# Shaping a minibinder against MshI

The binder covers a surface of agglutinin biogenesis protein MshI made of helices and loops, where hydrophobic side chains lie among charged ones and stretches of backbone are open to hydrogen bonding.

The target sequence: MFDSAKIPLEVIDIPEMAQRNIAVRLEEPGRGLALLSFDDDSGLLTVTYNGELYLARHLDVGWEQMVNADEAAKQGYFDRITLELQRSLDNIERQFPFISISRLWVTYMPEAEALRAYLASNLYVAVSVLDLNEVFDFSRVPAVGALDNQARFFLTLGASLRHEEIAL

The starting minibinder, 75 residues long: SNRRRRRIAVLFEYNGRIIKAFSIEVEVDDGEDPYDKAEEKARKILKKFIGDIIDEDDVEIRLIKIKPTEEEERR

Modelled complex:
Amino acid sequence: MFDSAKIPLEVIDIPEMAQRNIAVRLEEPGRGLALLSFDDDSGLLTVTYNGELYLARHLDVGWEQMVNADEAAKQGYFDRITLELQRSLDNIERQFPFISISRLWVTYMPEAEALRAYLASNLYVAVSVLDLNEVFDFSRVPAVGALDNQARFFLTLGASLRHEEIAL
Amino acid sequence: SNRRRRRIAVLFEYNGRIIKAFSIEVEVDDGEDPYDKAEEKARKILKKFIGDIIDEDDVEIRLIKIKPTEEEERR
């Protein structure tokens, strides 16, 4: 159908920058913001402040592992995520004491509310589940905005927040 | 009439793959559809992006309005 060697492909933002683009739109003035996203086999934690990326940490736990786990294994994954978040937030506090993190957002995925509640009881920051309908109006593309599809499009939608300049 | 600026995310999809993702800004009057303005602008960008390599009609354009932040609404 097409020869991929001939099709111009634009470099898509690296995952950290695509996620940063979404996080910046959720920042409260003068406060930092933590955002945790998941794909099927991994997670990505970012901390932004005043539009800049201050931390990016990859996690070895994705939403498929949590959904497919029995209760004991799921608890173990929640503990691993919590530990990584605690370490990362402590690092931010030590390295950048001027950053006050207002909230941790967790992107929607199966088990998001269970994870949110677990993190909220174990971290010192407020924790919310992110619905990308807070950032985008998906009325023309409802399949993209459906909660169970948001993880699939998360990085693409983050990349799309980069403004393209072309004279009209 | 009342002109306002709207930011629109644009996805170019070819053969089930996103080949470009970006946003543009359009100005609209009351009664104008921002998606119509955005599509016109996006097609100009598409033609420049793909040149003669693939048929423009084979690329699906998805348009998604970006909700303004509180700060952007004050402008």

The structures and binding effects here are computed, so they are plausible estimates and not measurements. Each design is built on the running best, initially the starting sequence, and mutated positions always belong to the binder.

## The first helix and second strand

Does K to W at position 41, where the lysine rests against target L168, weaken binding? No, predicted binding looks unaffected, and the mutation is dropped. The tryptophan reaches target I166 as well as L168, but a salt bridge from binder K20 to target E164 disappears, perhaps offsetting the gain.

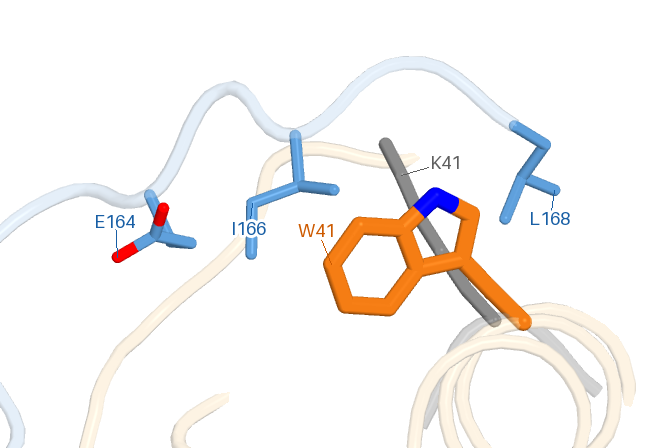
K to W at position 41, with the old side chain gray, the new one orange, and target E164, I166 and L168 blue. Dashes in these pictures mark polar contacts in a single prediction; the text follows the consensus of the predictions, so the two can differ.

Binder Y14 touches target I7, S23 pairs its backbone with target S160, R162 and E164, and K65 forms a salt bridge with target D137. Would Y to A at position 14, S to H at 23 and K to Y at 65 hurt binding? Yes, they are predicted to hurt. The I7 contact and the salt bridge vanish, and H23 pairs with target I166 instead. No single mutation can be blamed.

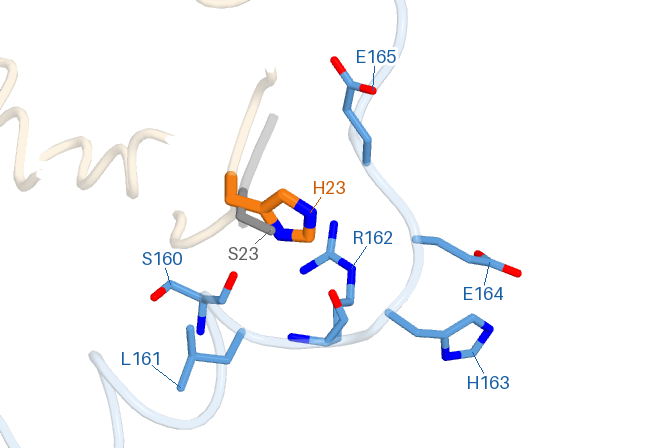
S to H at position 23, beside target S160 through E165.

With only S to T at position 23, amid that same backbone pairing, does the design bind less or more avidly than the running best? Far less avidly, by prediction. T23 keeps its bonds to target S160 but loses those to R162 and E164. Threonine's extra methyl group probably crowds the closely paired chains.

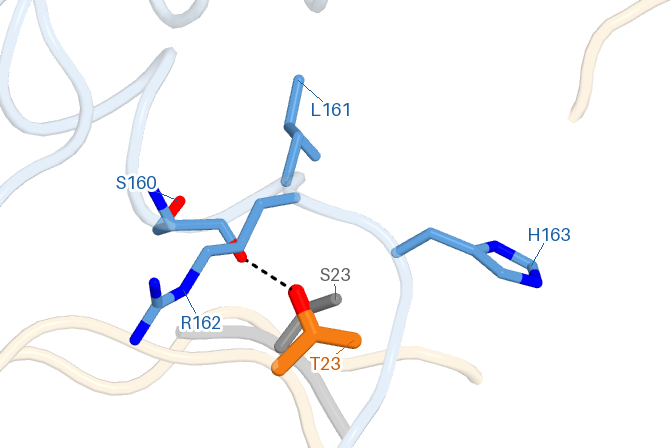
S to T at position 23, beside target S160 through H163.

## The binder's loop and surrounding strands

Binder I53 lies in a loop against target K6, I7 and P8. Does I to R at position 53 damage binding? It doesn't; predicted binding improves, and this becomes the running best. The arginine keeps only the P8 contact, so contacts don't explain the gain. This loop position may simply suit a polar residue.

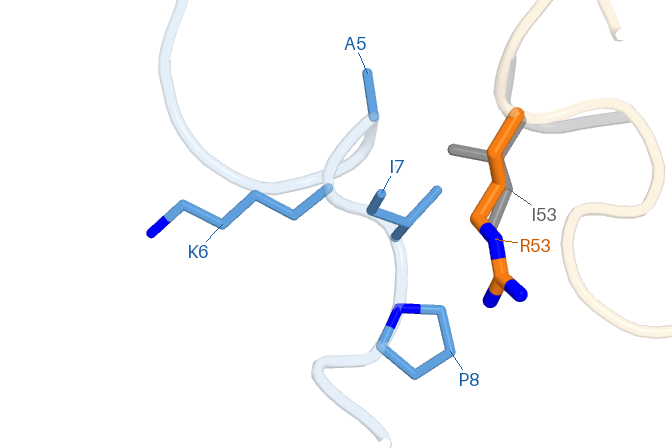
I to R at position 53, near target A5, K6, I7 and P8.

Binder K44 now has no steady partner, F49 touches target P8 and E10, and I64 nestles among target F136, F138 and V141. Do K to T at position 44, F to E at 49 and I to V at 64 weaken binding? Yes, in the model they do. T44 stays unengaged, E49 only grazes P8, and V64 no longer reaches V141. Reduced hydrophobic packing at either 49 or 64 is a plausible cause.

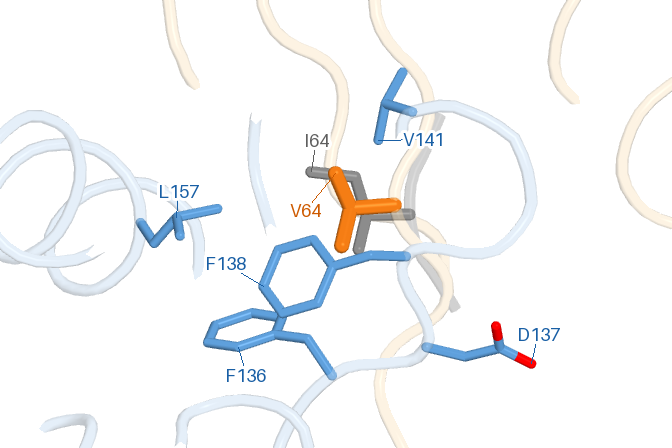
I to V at position 64, with target F136, F138 and V141.

Binder A9 just brushes target F136 and S160, R17 has no lasting contact, and I54 touches target I7. Would A to Q at position 9, R to K at 17 and I to E at 54 hurt how the binder sticks? Yes, they are predicted to hurt badly. Q9 adds packing and hydrogen bonds around target S160, while K17 and E54 hold nothing. Binder I18 and A21 lose contacts with target T156 and S160, respectively, so the glutamine may wedge the surfaces apart, though losing I7 could also matter.

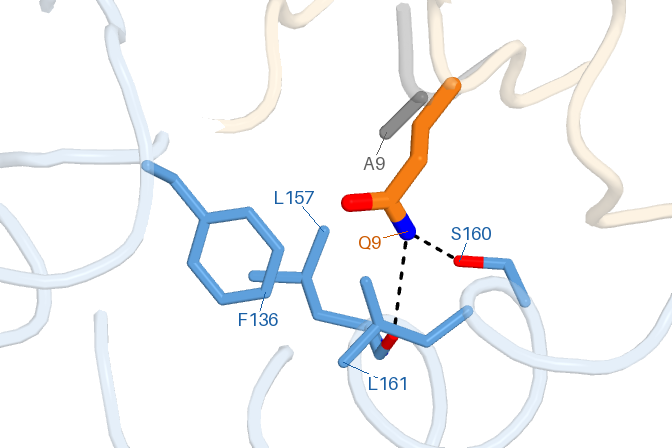
A to Q at position 9, among target F136, L157, S160 and L161.

Binder I19 touches target I7, I24 skims target H163 and E164, and K48 skims target I166. With I to V at position 19, I to L at 24 and K to H at 48, is binding less or more avid? About equally avid, as modelled, so none is kept. V19 loses I7, L24 gains I166, and H48 has no steady partner, changes that may balance out.

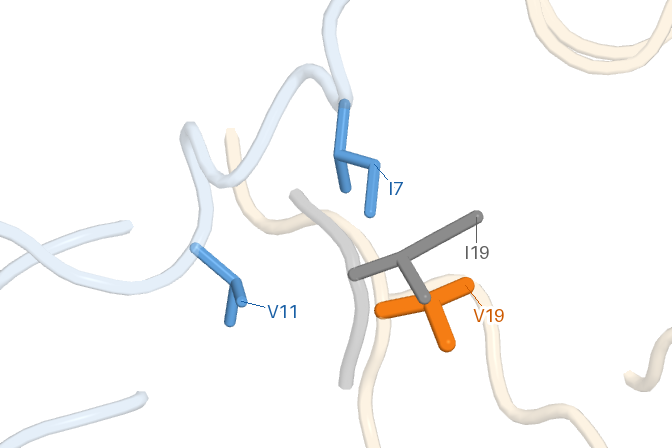
I to V at position 19, near target I7 and V11.

## The third strand and its neighbours

Binder I24 still skims the target, R62 lies against target V141 and V144, and K65 has its salt bridge to target D137. Do I to V at position 24, R to K at 62 and K to Y at 65 damage binding? They don't; computed binding improves, and all three join the running best. V24 hardly meets the target, and K62 keeps both valine contacts. Y65 retains the backbone bond and packing with D137, suggesting that the salt bridge is dispensable. Which mutation helps is unresolved.

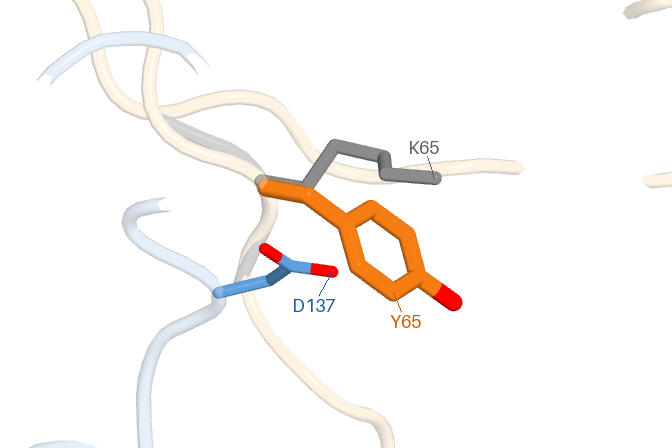
K to Y at position 65, next to target D137.

Binder L11 touches target T156, R17 remains free, and K67 bonds with target R25, N133 and V135 while lying along F136 and D137. Do L to F at position 11, R to I at 17 and K to E at 67 weaken binding? Yes, the predicted loss is large. F11 adds target L157 and S160, and I17 finds target F2, but E67 loses the N133 bond and sits close to D137. Repulsion between these acids is a likely contributor, and the bulky phenylalanine may be another.

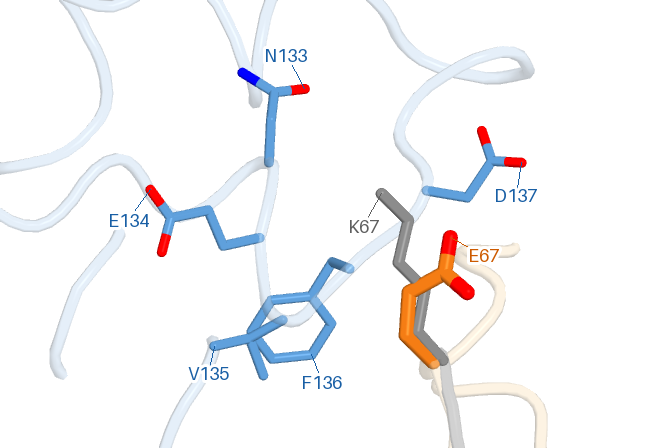
K to E at position 67, along target N133 through D137.

## The rim of the interface

Binder R53 by now only grazes target P8. Would R to E at position 53 hurt binding? No, little effect is expected, and the arginine stays. The glutamate lightly brushes target A5, K6 and I7. Since either charge serves, the earlier gain here may have come from replacing an exposed hydrophobic residue.

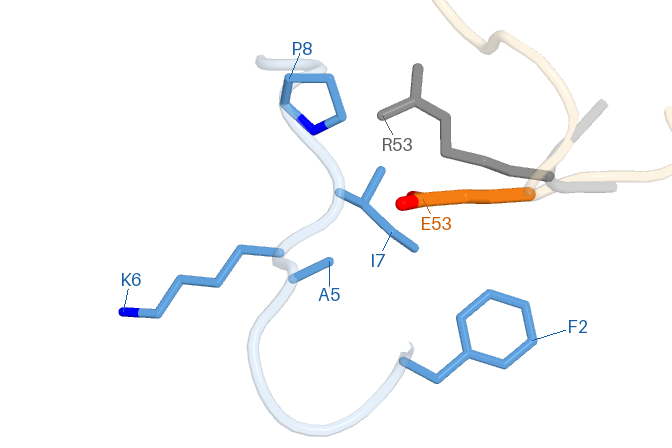
R to E at position 53, near target F2 and A5 through P8.

Binder R7 bonds to the backbone of target L161 but sits near the positive charge of target R25. Does R to F at position 7 make binding less or more avid? Neither, by prediction, so R7 remains. The phenylalanine leans on target H163. Relief from repulsion may compensate for the missing hydrogen bond.

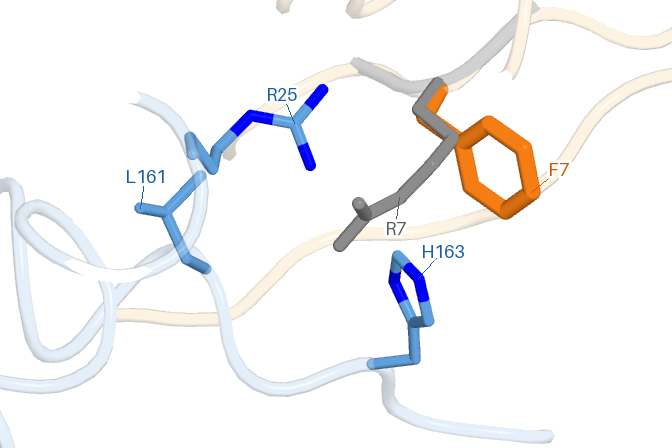
R to F at position 7, with target R25, L161 and H163.

Binder R17 is unengaged, K62 touches target V141 and V144, and L63 skims target R140 and V141. Do R to K at position 17, K to A at 62 and L to I at 63 damage binding? They don't; modelled binding is stable, and the running best stands. A62 keeps V141 and trades V144 for target F2, while K17 and I63 make only glancing contact. Position 62 seems not to require a long, positive side chain.

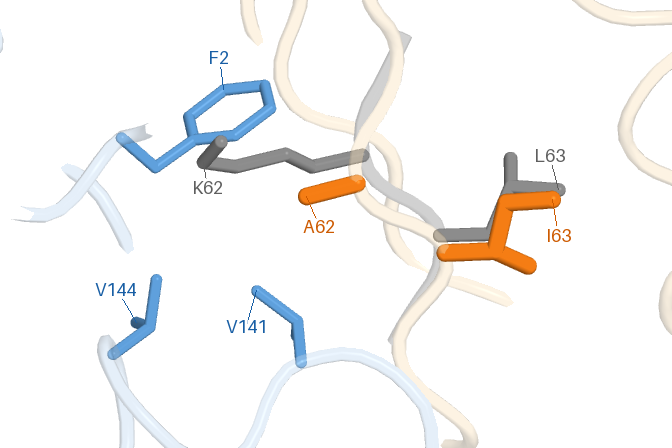
K to A at position 62 and L to I at 63, with target F2, V141 and V144.

## Along the target's C-terminal stretch

Does I to M at position 45, where the isoleucine meets target E164 and I166, weaken binding? No, predicted binding looks unchanged, and I45 stays. The methionine holds only I166, which may be enough for this helix position.

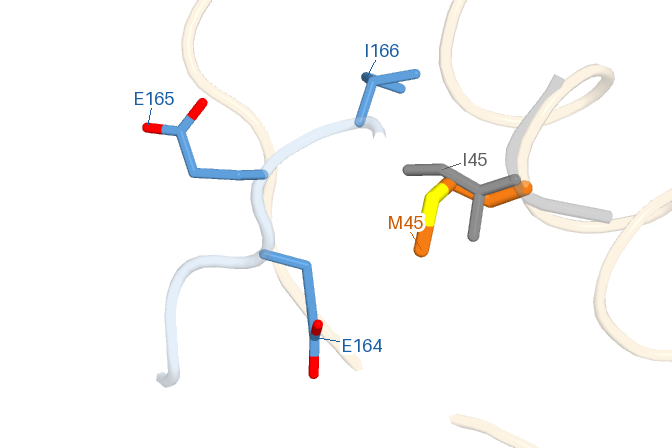
I to M at position 45, beside target E164, E165 and I166.

Binder K41 now rests on target I166. Would K to E at position 41 hurt binding? No, the model suggests no real effect, and the lysine is retained. The glutamate touches I166 too, so this contact probably depends on the side chain's carbons more than its charge.

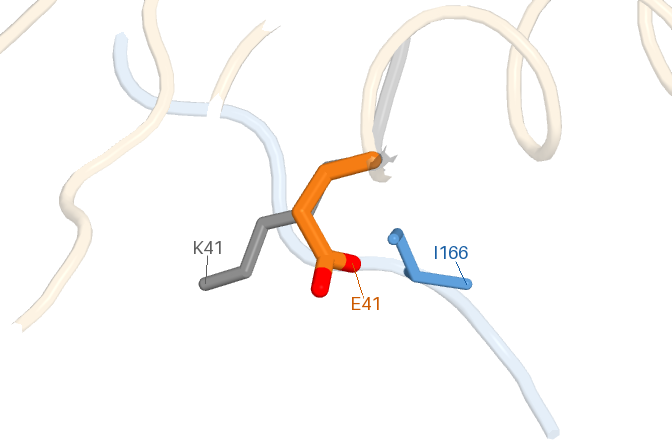
K to E at position 41, beside target I166.

Binder I18 touches target T156, S23 pairs with the target backbone, and I64 sits among target F136, F138 and V141. With I to M at position 18, S to Q at 23 and I to T at 64, is binding less or more avid? Much less avid, as computed. M18 adds target F153, and T64 exchanges V141 for a hydrogen bond to target D137. The Q23 side chain bonds to the target, but backbone pairing is gone, a likely contributor given the result with T23 alone.

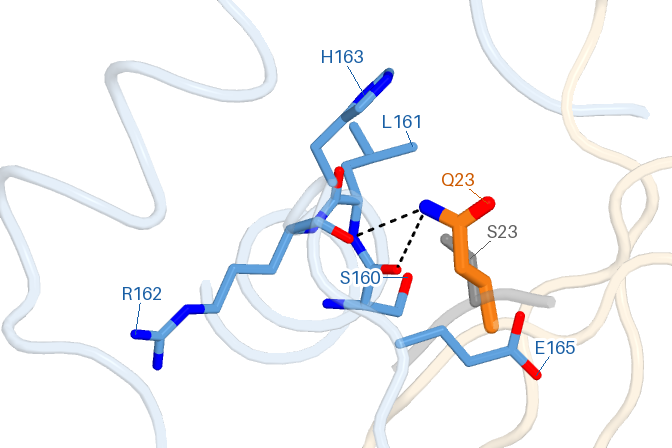
S to Q at position 23, beside target S160 through H163 and E165.

Binder F22 lies on target E164, next to the backbone-paired S23, and L63 skims target R140 and V141. Do F to Y at position 22, S to N at 23 and L to E at 63 damage binding? They do; predicted binding suffers. Y22 shifts to target I166, and E63 gains a salt bridge with R140. N23 loses the backbone pairing, which probably outweighs that gain.

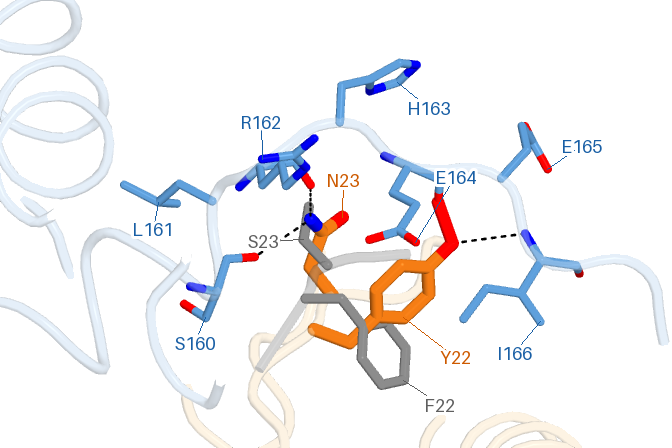
S to N at position 23 and F to Y at 22, along target S160 through I166.

## The loop after the third strand

Binder K67 bonds with target R25, N133 and V135 and lies along F136 and D137. Does K to R at position 67 weaken binding? No, it is predicted to hold steady, and K67 stays. The arginine preserves these contacts and adds a bond to the backbone of target F136. Either long, positive side chain appears to fit.

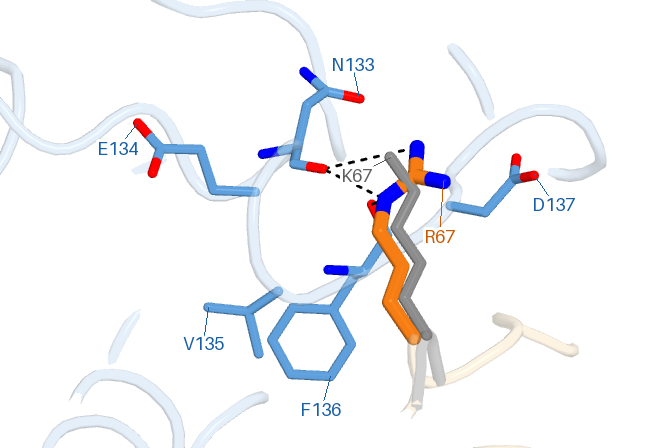
K to R at position 67, along target N133 through D137.

## The whole interface

The best design carries I to V at position 24, I to R at 53, R to K at 62 and K to Y at 65, and is predicted to bind far better than the start.

Its sequence: SNRRRRRIAVLFEYNGRIIKAFSVEVEVDDGEDPYDKAEEKARKILKKFIGDRIDEDDVEIKLIYIKPTEEEERR

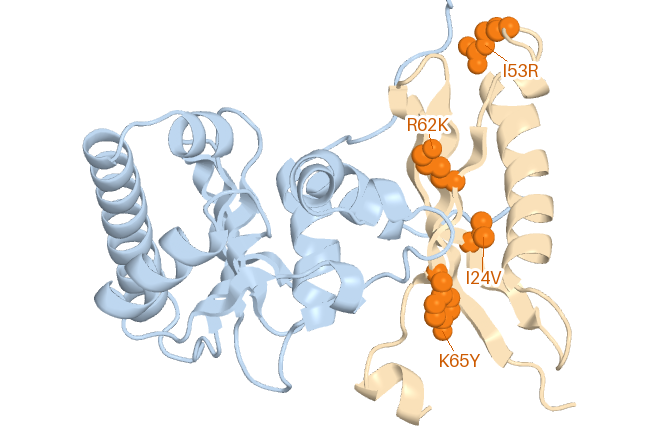
The final complex, with the target pale blue, the binder pale orange, and side chains that differ from the start as orange spheres.

The predictions favor a binder that meets MshI backbone to backbone in two places. One is binder position 23, paired with target S160, R162 and E164, where serine is preferred: every design with a larger residue there fares worse. The other is binder positions 65 and 67, paired with target D137 and V135, where tyrosine suits 65 and lysine or arginine suits 67.

Around these anchors, the favored designs keep hydrophobic packing: binder I64 and I66 on the patch around target F136, and binder L11 and I18 on target T156. Position 53 does well with either charge, and positions 7, 41, 45 and 62 tolerate the substitutions tried.

The clearest thing to avoid is enlarging S23. Combined mutations also caution, less firmly, against bulk at position 9, a smaller residue at 64 and an acid at 67. Extra side-chain contacts do not appear to make up for lost backbone pairing.